# Designing an Antibody Fv Against Ribosome-Binding Factor A

The target is ribosome-binding factor A from Bacteria: MGSYRLSKVRELIREEASLIIQNELKDPRIGFVTVTDVKLSSDLRYAQIFVSILEDKEKRKQTLEGLKSATPYIRKEIGKRIKLRYAPEIRITFDKSLESKTKLIKLLGSLH

The starting design is an antibody Fv, with VH and VL each numbered sequentially from its first residue: VH: EVQLVESGGGLIQPGGSLRLSCAASGLTFSNAQMSWVRQAPGKGLEWVSVLKNSENIAYAGSVKGRFTISRDNSKNTLYLQMNSLRAEDTAVYYCARVANFGAFDVWGQGTTVTVSS VL: DIQMTQSPSSLSASVGDRVTITCRASQSSSLEFNWYQQKPGKAPKLLIYAVSRLQSGVPSRFSGSGSGTDFTLTISSLQPEDFATYYCQQAGLNPRFTFGPGTKVDIK

Predicted starting complex, target first:
Amino acid sequence: MGSYRLSKVRELIREEASLIIQNELKDPRIGFVTVTDVKLSSDLRYAQIFVSILEDKEKRKQTLEGLKSATPYIRKEIGKRIKLRYAPEIRITFDKSLESKTKLIKLLGSLH
Amino acid sequence: EVQLVESGGGLIQPGGSLRLSCAASGLTFSNAQMSWVRQAPGKGLEWVSVLKNSENIAYAGSVKGRFTISRDNSKNTLYLQMNSLRAEDTAVYYCARVANFGAFDVWGQGTTVTVSS
Amino acid sequence: DIQMTQSPSSLSASVGDRVTITCRASQSSSLEFNWYQQKPGKAPKLLIYAVSRLQSGVPSRFSGSGSGTDFTLTISSLQPEDFATYYCQQAGLNPRFTFGPGTKVDIK
């Protein structure tokens, strides 16, 4: 029961975060961002939003800075749209796992 | 109702230039992420370029350096400047809006570019 | 760059048939995986977004599934208006958007 509610809220956060980040932030530092995962604490108070940014290091840094600046807005909108009494604290984290997978696939391809 | 209407296609010789236009209505154009997608005769869909804002533009490798995407928000119009055209650029060019999850949810009817000597 | 394949490249089917189209990506994808229908002489139409979600106005006989590198579009009972070409599409990888080569569904 708790895991069902946790899973439902996590998926709603993933959806709404994707919408906000991809289409609703006006900061030009924020480039092309994909939300890859959301980890939500069992008490629904903390959400870690993982993002992929397949740009060079400089553009990635700018995008992460823009997302950090937008975090209070993202938190407010998520809480409003999924109708939580208290919006979870939000942390946006670069998802290194997708980058590592891509590098491994390229490496394996080059060995053949 | 969101509408996208492309224009500016035509017949051009290799090495020539064309500018395509996409007139948009029924949306808040300045906030929209917009893209060009092309389809060569009898072939599949190929992404060409996307514009989110002046700092966030991307191109397919096949057109990088030759094509430039831009917008004029006062005219609700997206542009594709195509230079150094090649025979392989022959296609129907679609204007599309990029929405949730990278989905192209609105498309124009397309404009045809033919590059032939 | 990501490579996309679709299977089959074409098929013939009768009204009422169950049709399954698969798409395979050379790299793992996330939620940004979408499906389109295109009829001759017309622009593509979005059917499915985010792997399995129906676009507004799309009949419930269309469904999407998949994860990782393998994704499937299913038409549970083919109708006359479903004879078209179907494309899968990924976003958020390199290139930023990639379409599959298409699957043509013809009348048997």

All structures and outcomes described here are computed predictions; none has been measured in an assay.

## 1. VH asparagine 56 to serine

The first design replaces asparagine 56, in CDR-H2 of VH, with serine. The substitution is predicted to be neutral, so the starting design remains the running best. Asn56 packs on target Gly31 and Phe32, and its side chain hydrogen-bonds to Lys59 and to the backbone of Pro28 and Ile30. Ser56 keeps only the packing on Phe32. The lost hydrogen bonds therefore seem to contribute little to the prediction, though the contacts do not show why.

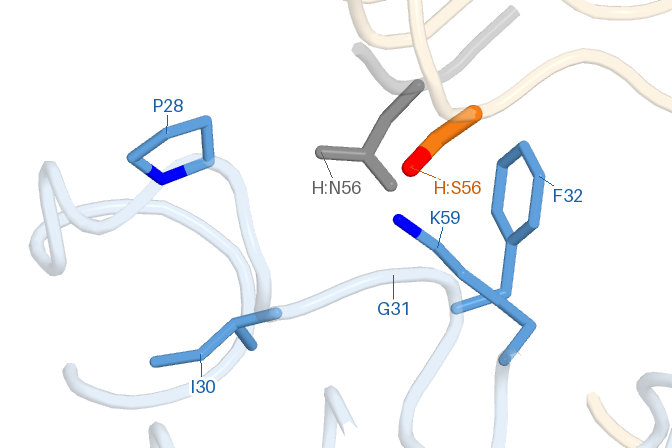
VH asparagine 56 to serine, old side chain gray and new one orange, with target residues Pro28, Ile30, Gly31, Phe32 and Lys59 in blue. These views use one predicted model apiece and draw its polar contacts as dashes; the text goes by what most predictions agree on, which may be fewer bonds.

## 2. VH asparagine 31 to tyrosine, with VL serine 28 to valine

This design changes CDR-H1 of VH and CDR-L1 of VL together. Predicted affinity rises by a large margin, and the design becomes the running best. Asn31 makes only marginal contact with target Asn23 and Lys26, whereas Tyr31 packs on Lys26 and hydrogen-bonds to it. In VL, Ser28 lies loosely near Leu98 and Lys101, while Val28 packs on Lys101. Elsewhere, VH Asn100 gains hydrogen bonds to the backbone of Glu15 and Leu19. A tyrosine can offer both a ring and a hydroxyl to a lysine, which probably helps, but the pair is tested together and neither substitution can claim the gain.

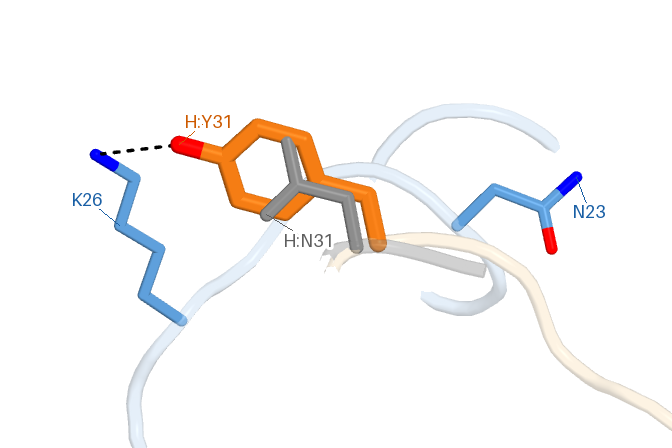
VH asparagine 31 to tyrosine, shown with target residues Asn23 and Lys26.

## 3. VH asparagine 56 to phenylalanine, with VH alanine 58 to arginine

Both substitutions fall in CDR-H2. The design is expected to be a weaker binder, and the running best stands. Phe56 gives up the hydrogen bonds of Asn56 but packs widely, on Arg29, Ile30, Gly31, Phe32, Glu55 and Lys59 of the target. Arg58 keeps Ala58's packing on Phe32 and adds a salt bridge with target Glu55. Nearby, VH Lys52 exchanges its hydrogen bonds to the backbone of Ile30 and Gly31 for one to the backbone of Gln22. The new contacts look favorable, so they do not explain the decline.

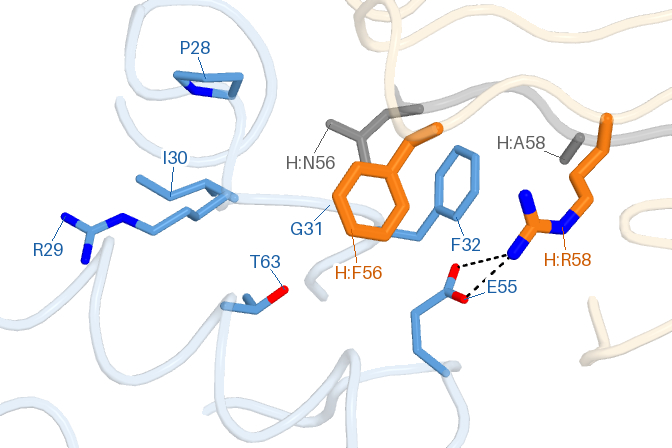
VH asparagine 56 to phenylalanine and alanine 58 to arginine, with target residues Pro28, Arg29, Ile30, Gly31, Phe32, Glu55 and Thr63.

## 4. VH asparagine 100 to tyrosine

Here the substitution is in CDR-H3, and it is predicted to diminish binding severely; the running best is unchanged. Asn100 packs on target Ser18 and Leu19, and hydrogen-bonds to Ser18 and to the backbone of Glu15 and Leu19. Tyr100 makes only glancing contact with Leu19, Gln22 and Asn23. The likely reason is size: a bulky ring does not appear to settle where a small amide does.

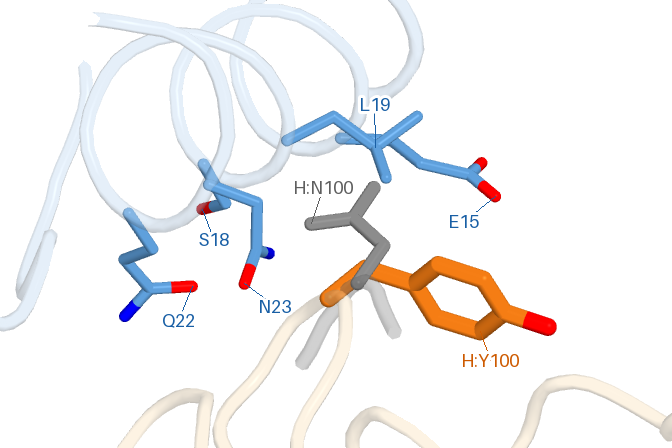
VH asparagine 100 to tyrosine, with target residues Glu15, Ser18, Leu19, Gln22 and Asn23.

## 5. VH tyrosine 31 to phenylalanine, with VH valine 50 to proline

This design alters CDR-H1 and CDR-H2 at once. It is predicted to be strongly deleterious, and is set aside. Phe31 still packs on target Lys26 and adds Glu24, but without a hydroxyl it loses the hydrogen bond to Lys26. Pro50 packs on Phe32 just as Val50 does. Farther off, VH Asn100 loses its hydrogen bonds to the backbone of Glu15 and Leu19. That loss may matter, but the pair leaves open which substitution is responsible.

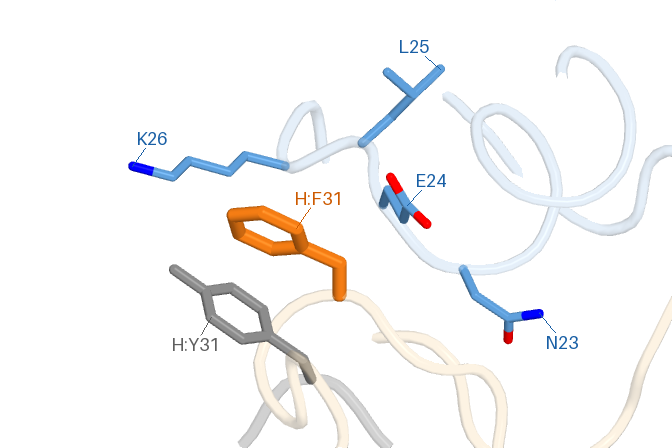
VH tyrosine 31 to phenylalanine, with target residues Asn23, Glu24, Leu25 and Lys26.

## 6. VH alanine 58 to arginine, with VL glutamate 32 to phenylalanine

One substitution is in CDR-H2, the other in CDR-L1. Predicted affinity rises, and this design becomes the running best. Arg58 again packs on target Phe32 and forms a salt bridge with Glu55. In VL, Glu32 hydrogen-bonds to Gln22 and Thr34 and packs on Thr34; Phe32 instead packs on Thr34, Leu54 and Leu98. The binder also shifts on the target, so that VH Tyr31 loses its hydrogen bond to Lys26 but packs on Glu24 and Leu25 as well. An aromatic side chain plausibly suits the leucines better than a charged one, though the two effects are not separated.

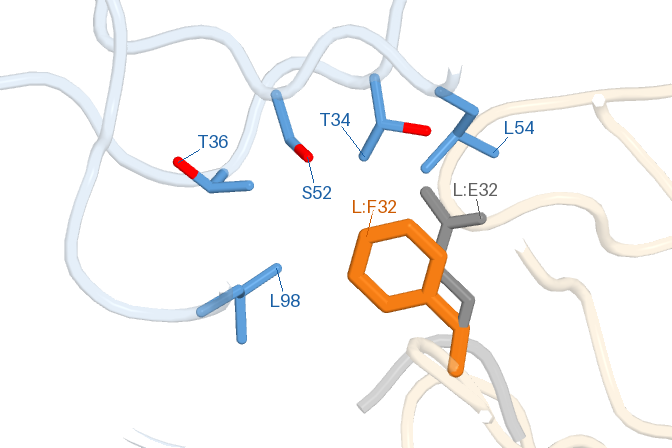
VL glutamate 32 to phenylalanine, the old binder laid onto the new pose, with target residues Thr34, Thr36, Ser52, Leu54 and Leu98.

## 7. VH asparagine 56 to phenylalanine

The phenylalanine now returns to CDR-H2 by itself, with Arg58 already in place. It is predicted to be neutral, and the running best is kept. As before, Phe56 trades hydrogen bonds to Lys59 and to the backbone of Pro28 and Ile30 for broad packing from Arg29 to Phe32 and on Glu55 and Lys59. Since serine at this position is also neutral, neither set of contacts seems decisive.

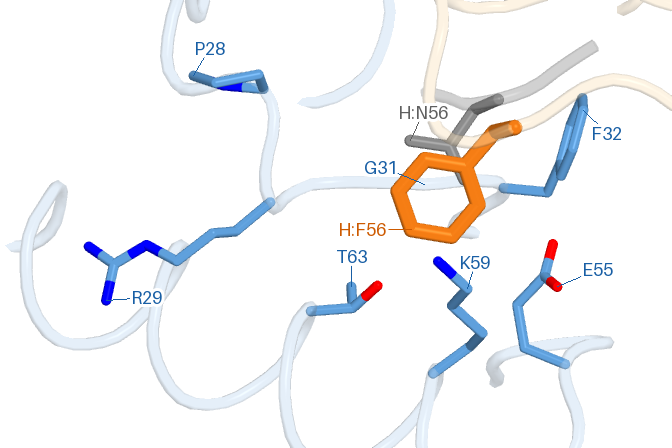
VH asparagine 56 to phenylalanine, with target residues Pro28, Arg29, Gly31, Phe32, Glu55, Lys59 and Thr63.

## 8. VH glutamine 33 to arginine

This CDR-H1 substitution leaves predicted affinity essentially unchanged, and it is not adopted. Gln33 packs on target Gln22 and hydrogen-bonds to it. Arg33 packs on Gln22 and Phe32, and hydrogen-bonds to the backbone of Val33. Meanwhile VH Lys52 loses its hydrogen bonds to the backbone of Ile21 and Gln22, and VH Arg58 loses its packing on Phe32. Gains and losses may simply offset each other.

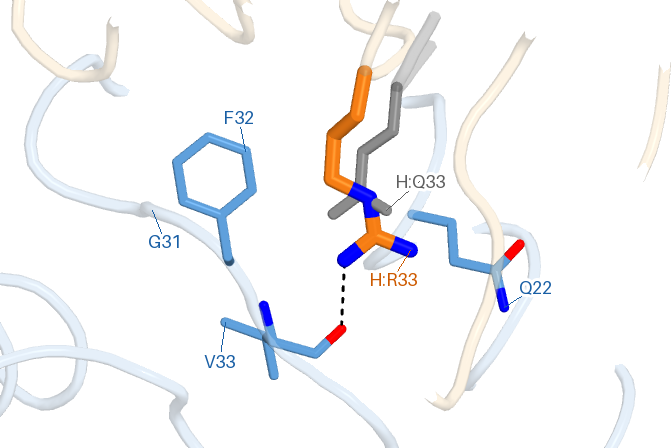
VH glutamine 33 to arginine, with target residues Gln22, Gly31, Phe32 and Val33.

## 9. VH glycine 102 to serine, with VL proline 95 to isoleucine

These substitutions sit in CDR-H3 and CDR-L3. Together they are predicted to be neutral, and the running best stays in place. Gly102 is only marginally in contact with target Thr34, and Ser102 does little more, grazing Thr34 and Leu54. Pro95 packs on Phe32 and Leu54; Ile95 keeps both and adds Glu55. One nonpolar side chain replaces another here, which fits the small effect.

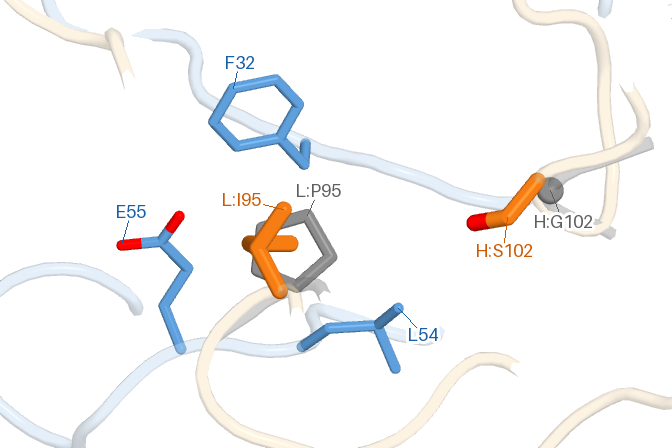
VL proline 95 to isoleucine and VH glycine 102 to serine, with target residues Phe32, Leu54 and Glu55.

## 10. VH glutamate 55 to tryptophan, with VH isoleucine 57 to asparagine

Both changes are in CDR-H2. The design is expected to be a much weaker binder, so the running best holds. Glu55 of VH packs on target Pro28 and forms a salt bridge with Lys59. Trp55 packs on Gly31 and Lys59 and hydrogen-bonds to the backbone of Pro28. Ile57 has no steady target contact, and Asn57 only grazes Phe32. VH Asn53 also loses its packing on Pro28. The contacts do not show which substitution does the harm.

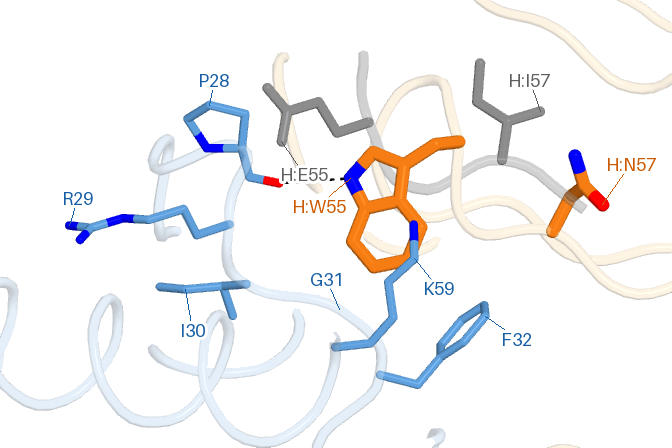
VH glutamate 55 to tryptophan and isoleucine 57 to asparagine, with target residues Pro28, Arg29, Ile30, Gly31, Phe32 and Lys59.

## 11. VL leucine 31 to serine

In CDR-L1, this substitution is expected to reduce affinity, and it is not kept. Leu31 packs on target Leu54, while Ser31 has no steady contact with the target. VL Pro95 loses its packing on Leu54 too, and VH Phe101 loses a backbone hydrogen bond to Thr34. A small polar side chain probably cannot replace leucine's hydrophobic contact.

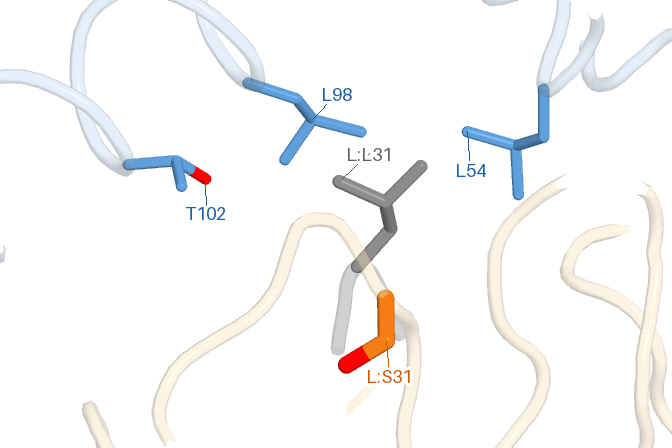
VL leucine 31 to serine, with target residues Leu54, Leu98 and Thr102.

## 12. VH tyrosine 31 to arginine

Back in CDR-H1, arginine takes the place of tyrosine. Predicted affinity falls sharply, and the running best retains Tyr31. That tyrosine packs on target Glu24, Leu25 and Lys26. Arg31 packs on Asn23 and Glu24, but brings its positive charge close to that of Lys26. Repulsion between like charges is a reasonable explanation.

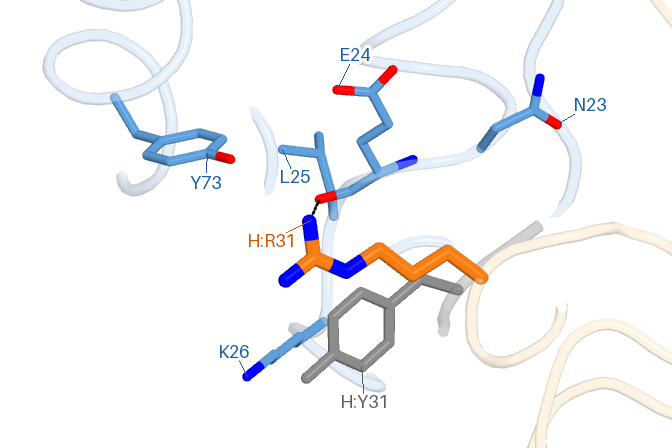
VH tyrosine 31 to arginine, with target residues Asn23, Glu24, Leu25, Lys26 and Tyr73.

## 13. VL serine 29 to leucine

This CDR-L1 substitution is predicted to be deleterious, leaving the running best as it is. Neither Ser29 nor Leu29 has a steady contact with the target. Around them, VL Leu31 loses its packing on target Leu54, while VH Gln33 gains packing on Phe32 and a backbone hydrogen bond to Asn23. These mixed changes do not account for the result.

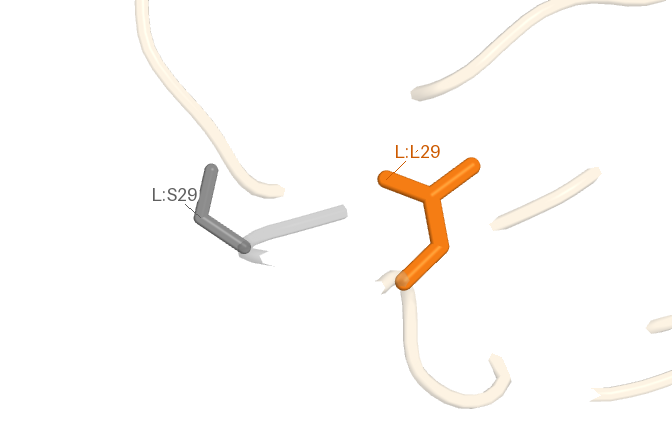
VL serine 29 to leucine, the old binder laid onto the new pose, with no target residue close enough to be drawn.

## 14. VH glutamate 55 to arginine

Position 55 of CDR-H2 changes again, this time alone. The substitution is predicted to boost binding, and the design becomes the running best. Glu55 packs on target Pro28 and pairs with Lys59 in a salt bridge. Arg55 keeps the packing on Pro28, and its backbone hydrogen-bonds to Lys59. Giving up a salt bridge to place arginine near a lysine would not ordinarily look promising, and the contacts do not explain the gain.

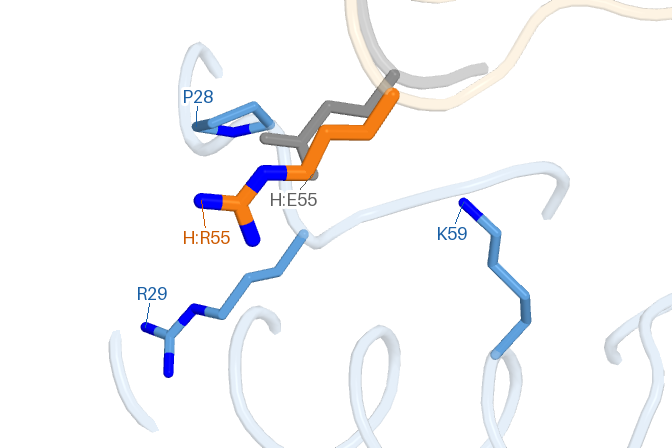
VH glutamate 55 to arginine, with target residues Pro28, Arg29 and Lys59.

## 15. VH asparagine 100 to lysine

The substitution in CDR-H3 is expected to produce a weaker binder, and the running best keeps its asparagine. Asn100 now packs on target Thr34 and hydrogen-bonds to Ser18, Gln22 and the backbone of Val35. Lys100 replaces all of this with a salt bridge to Glu15. That single charged contact probably does not make up for the lost polar network.

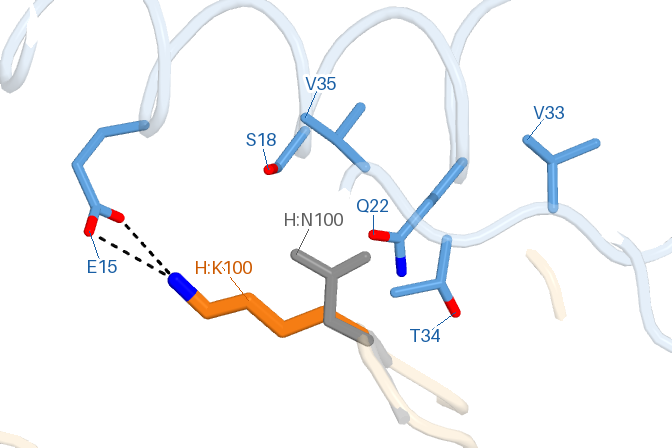
VH asparagine 100 to lysine, with target residues Glu15, Ser18, Gln22, Val33, Thr34 and Val35.

## The final design

The overall best is the design from section 14, which carries VH Tyr31, Arg55 and Arg58 and VL Val28 and Phe32. It is predicted to bind far more strongly than the starting design: VH: EVQLVESGGGLIQPGGSLRLSCAASGLTFSYAQMSWVRQAPGKGLEWVSVLKNSRNIRYAGSVKGRFTISRDNSKNTLYLQMNSLRAEDTAVYYCARVANFGAFDVWGQGTTVTVSS VL: DIQMTQSPSSLSASVGDRVTITCRASQVSSLFFNWYQQKPGKAPKLLIYAVSRLQSGVPSRFSGSGSGTDFTLTISSLQPEDFATYYCQQAGLNPRFTFGPGTKVDIK

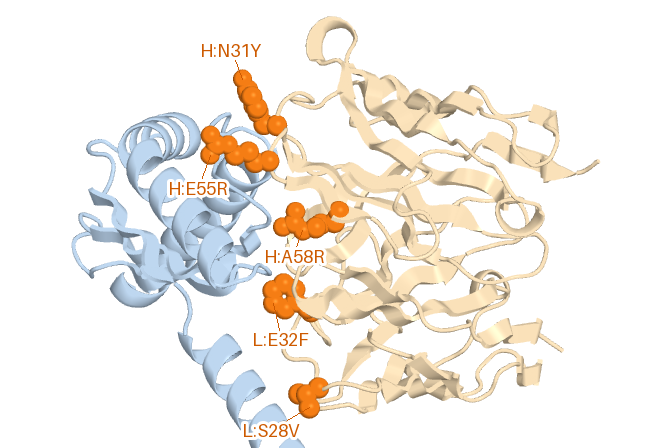
The whole final complex, target pale blue and binder pale orange, with the side chains that differ from the start as orange spheres.

## What this target wants from a binder

The predictions favor a binder that gathers around target Phe32. In the final model, VH Gln33, Val50, Lys52, Asn56 and Arg58 and VL Pro95 all pack there.

At VH 31, beside Lys26, they favor an aromatic side chain with a hydroxyl. Arginine is strongly unfavorable; phenylalanine is tested only alongside Pro50, so its own effect is uncertain. At VH 100, the small polar asparagine is preferred over both bulky tyrosine and charged lysine.

VL 31 and 32 face a more hydrophobic patch that includes Leu54 and Leu98. Leucine is favored over serine at 31. Phenylalanine at 32 looks suitable, but it arrives together with VH Arg58, so the credit is shared. VL Val28 likewise shares its credit with VH Tyr31.

At VH 55, arginine is favored over glutamate for reasons the contacts leave unclear, while tryptophan is tested only with a second change. VH 56 tolerates serine or phenylalanine, and VH 33 tolerates arginine, so these positions offer little predicted gain from the substitutions tried.

What to avoid, on these predictions, is added positive charge beside Lys26, replacement of Asn100, and loss of the hydrophobic side chain at VL 31. VL Ser29 is also best left alone, even though it does not touch the target.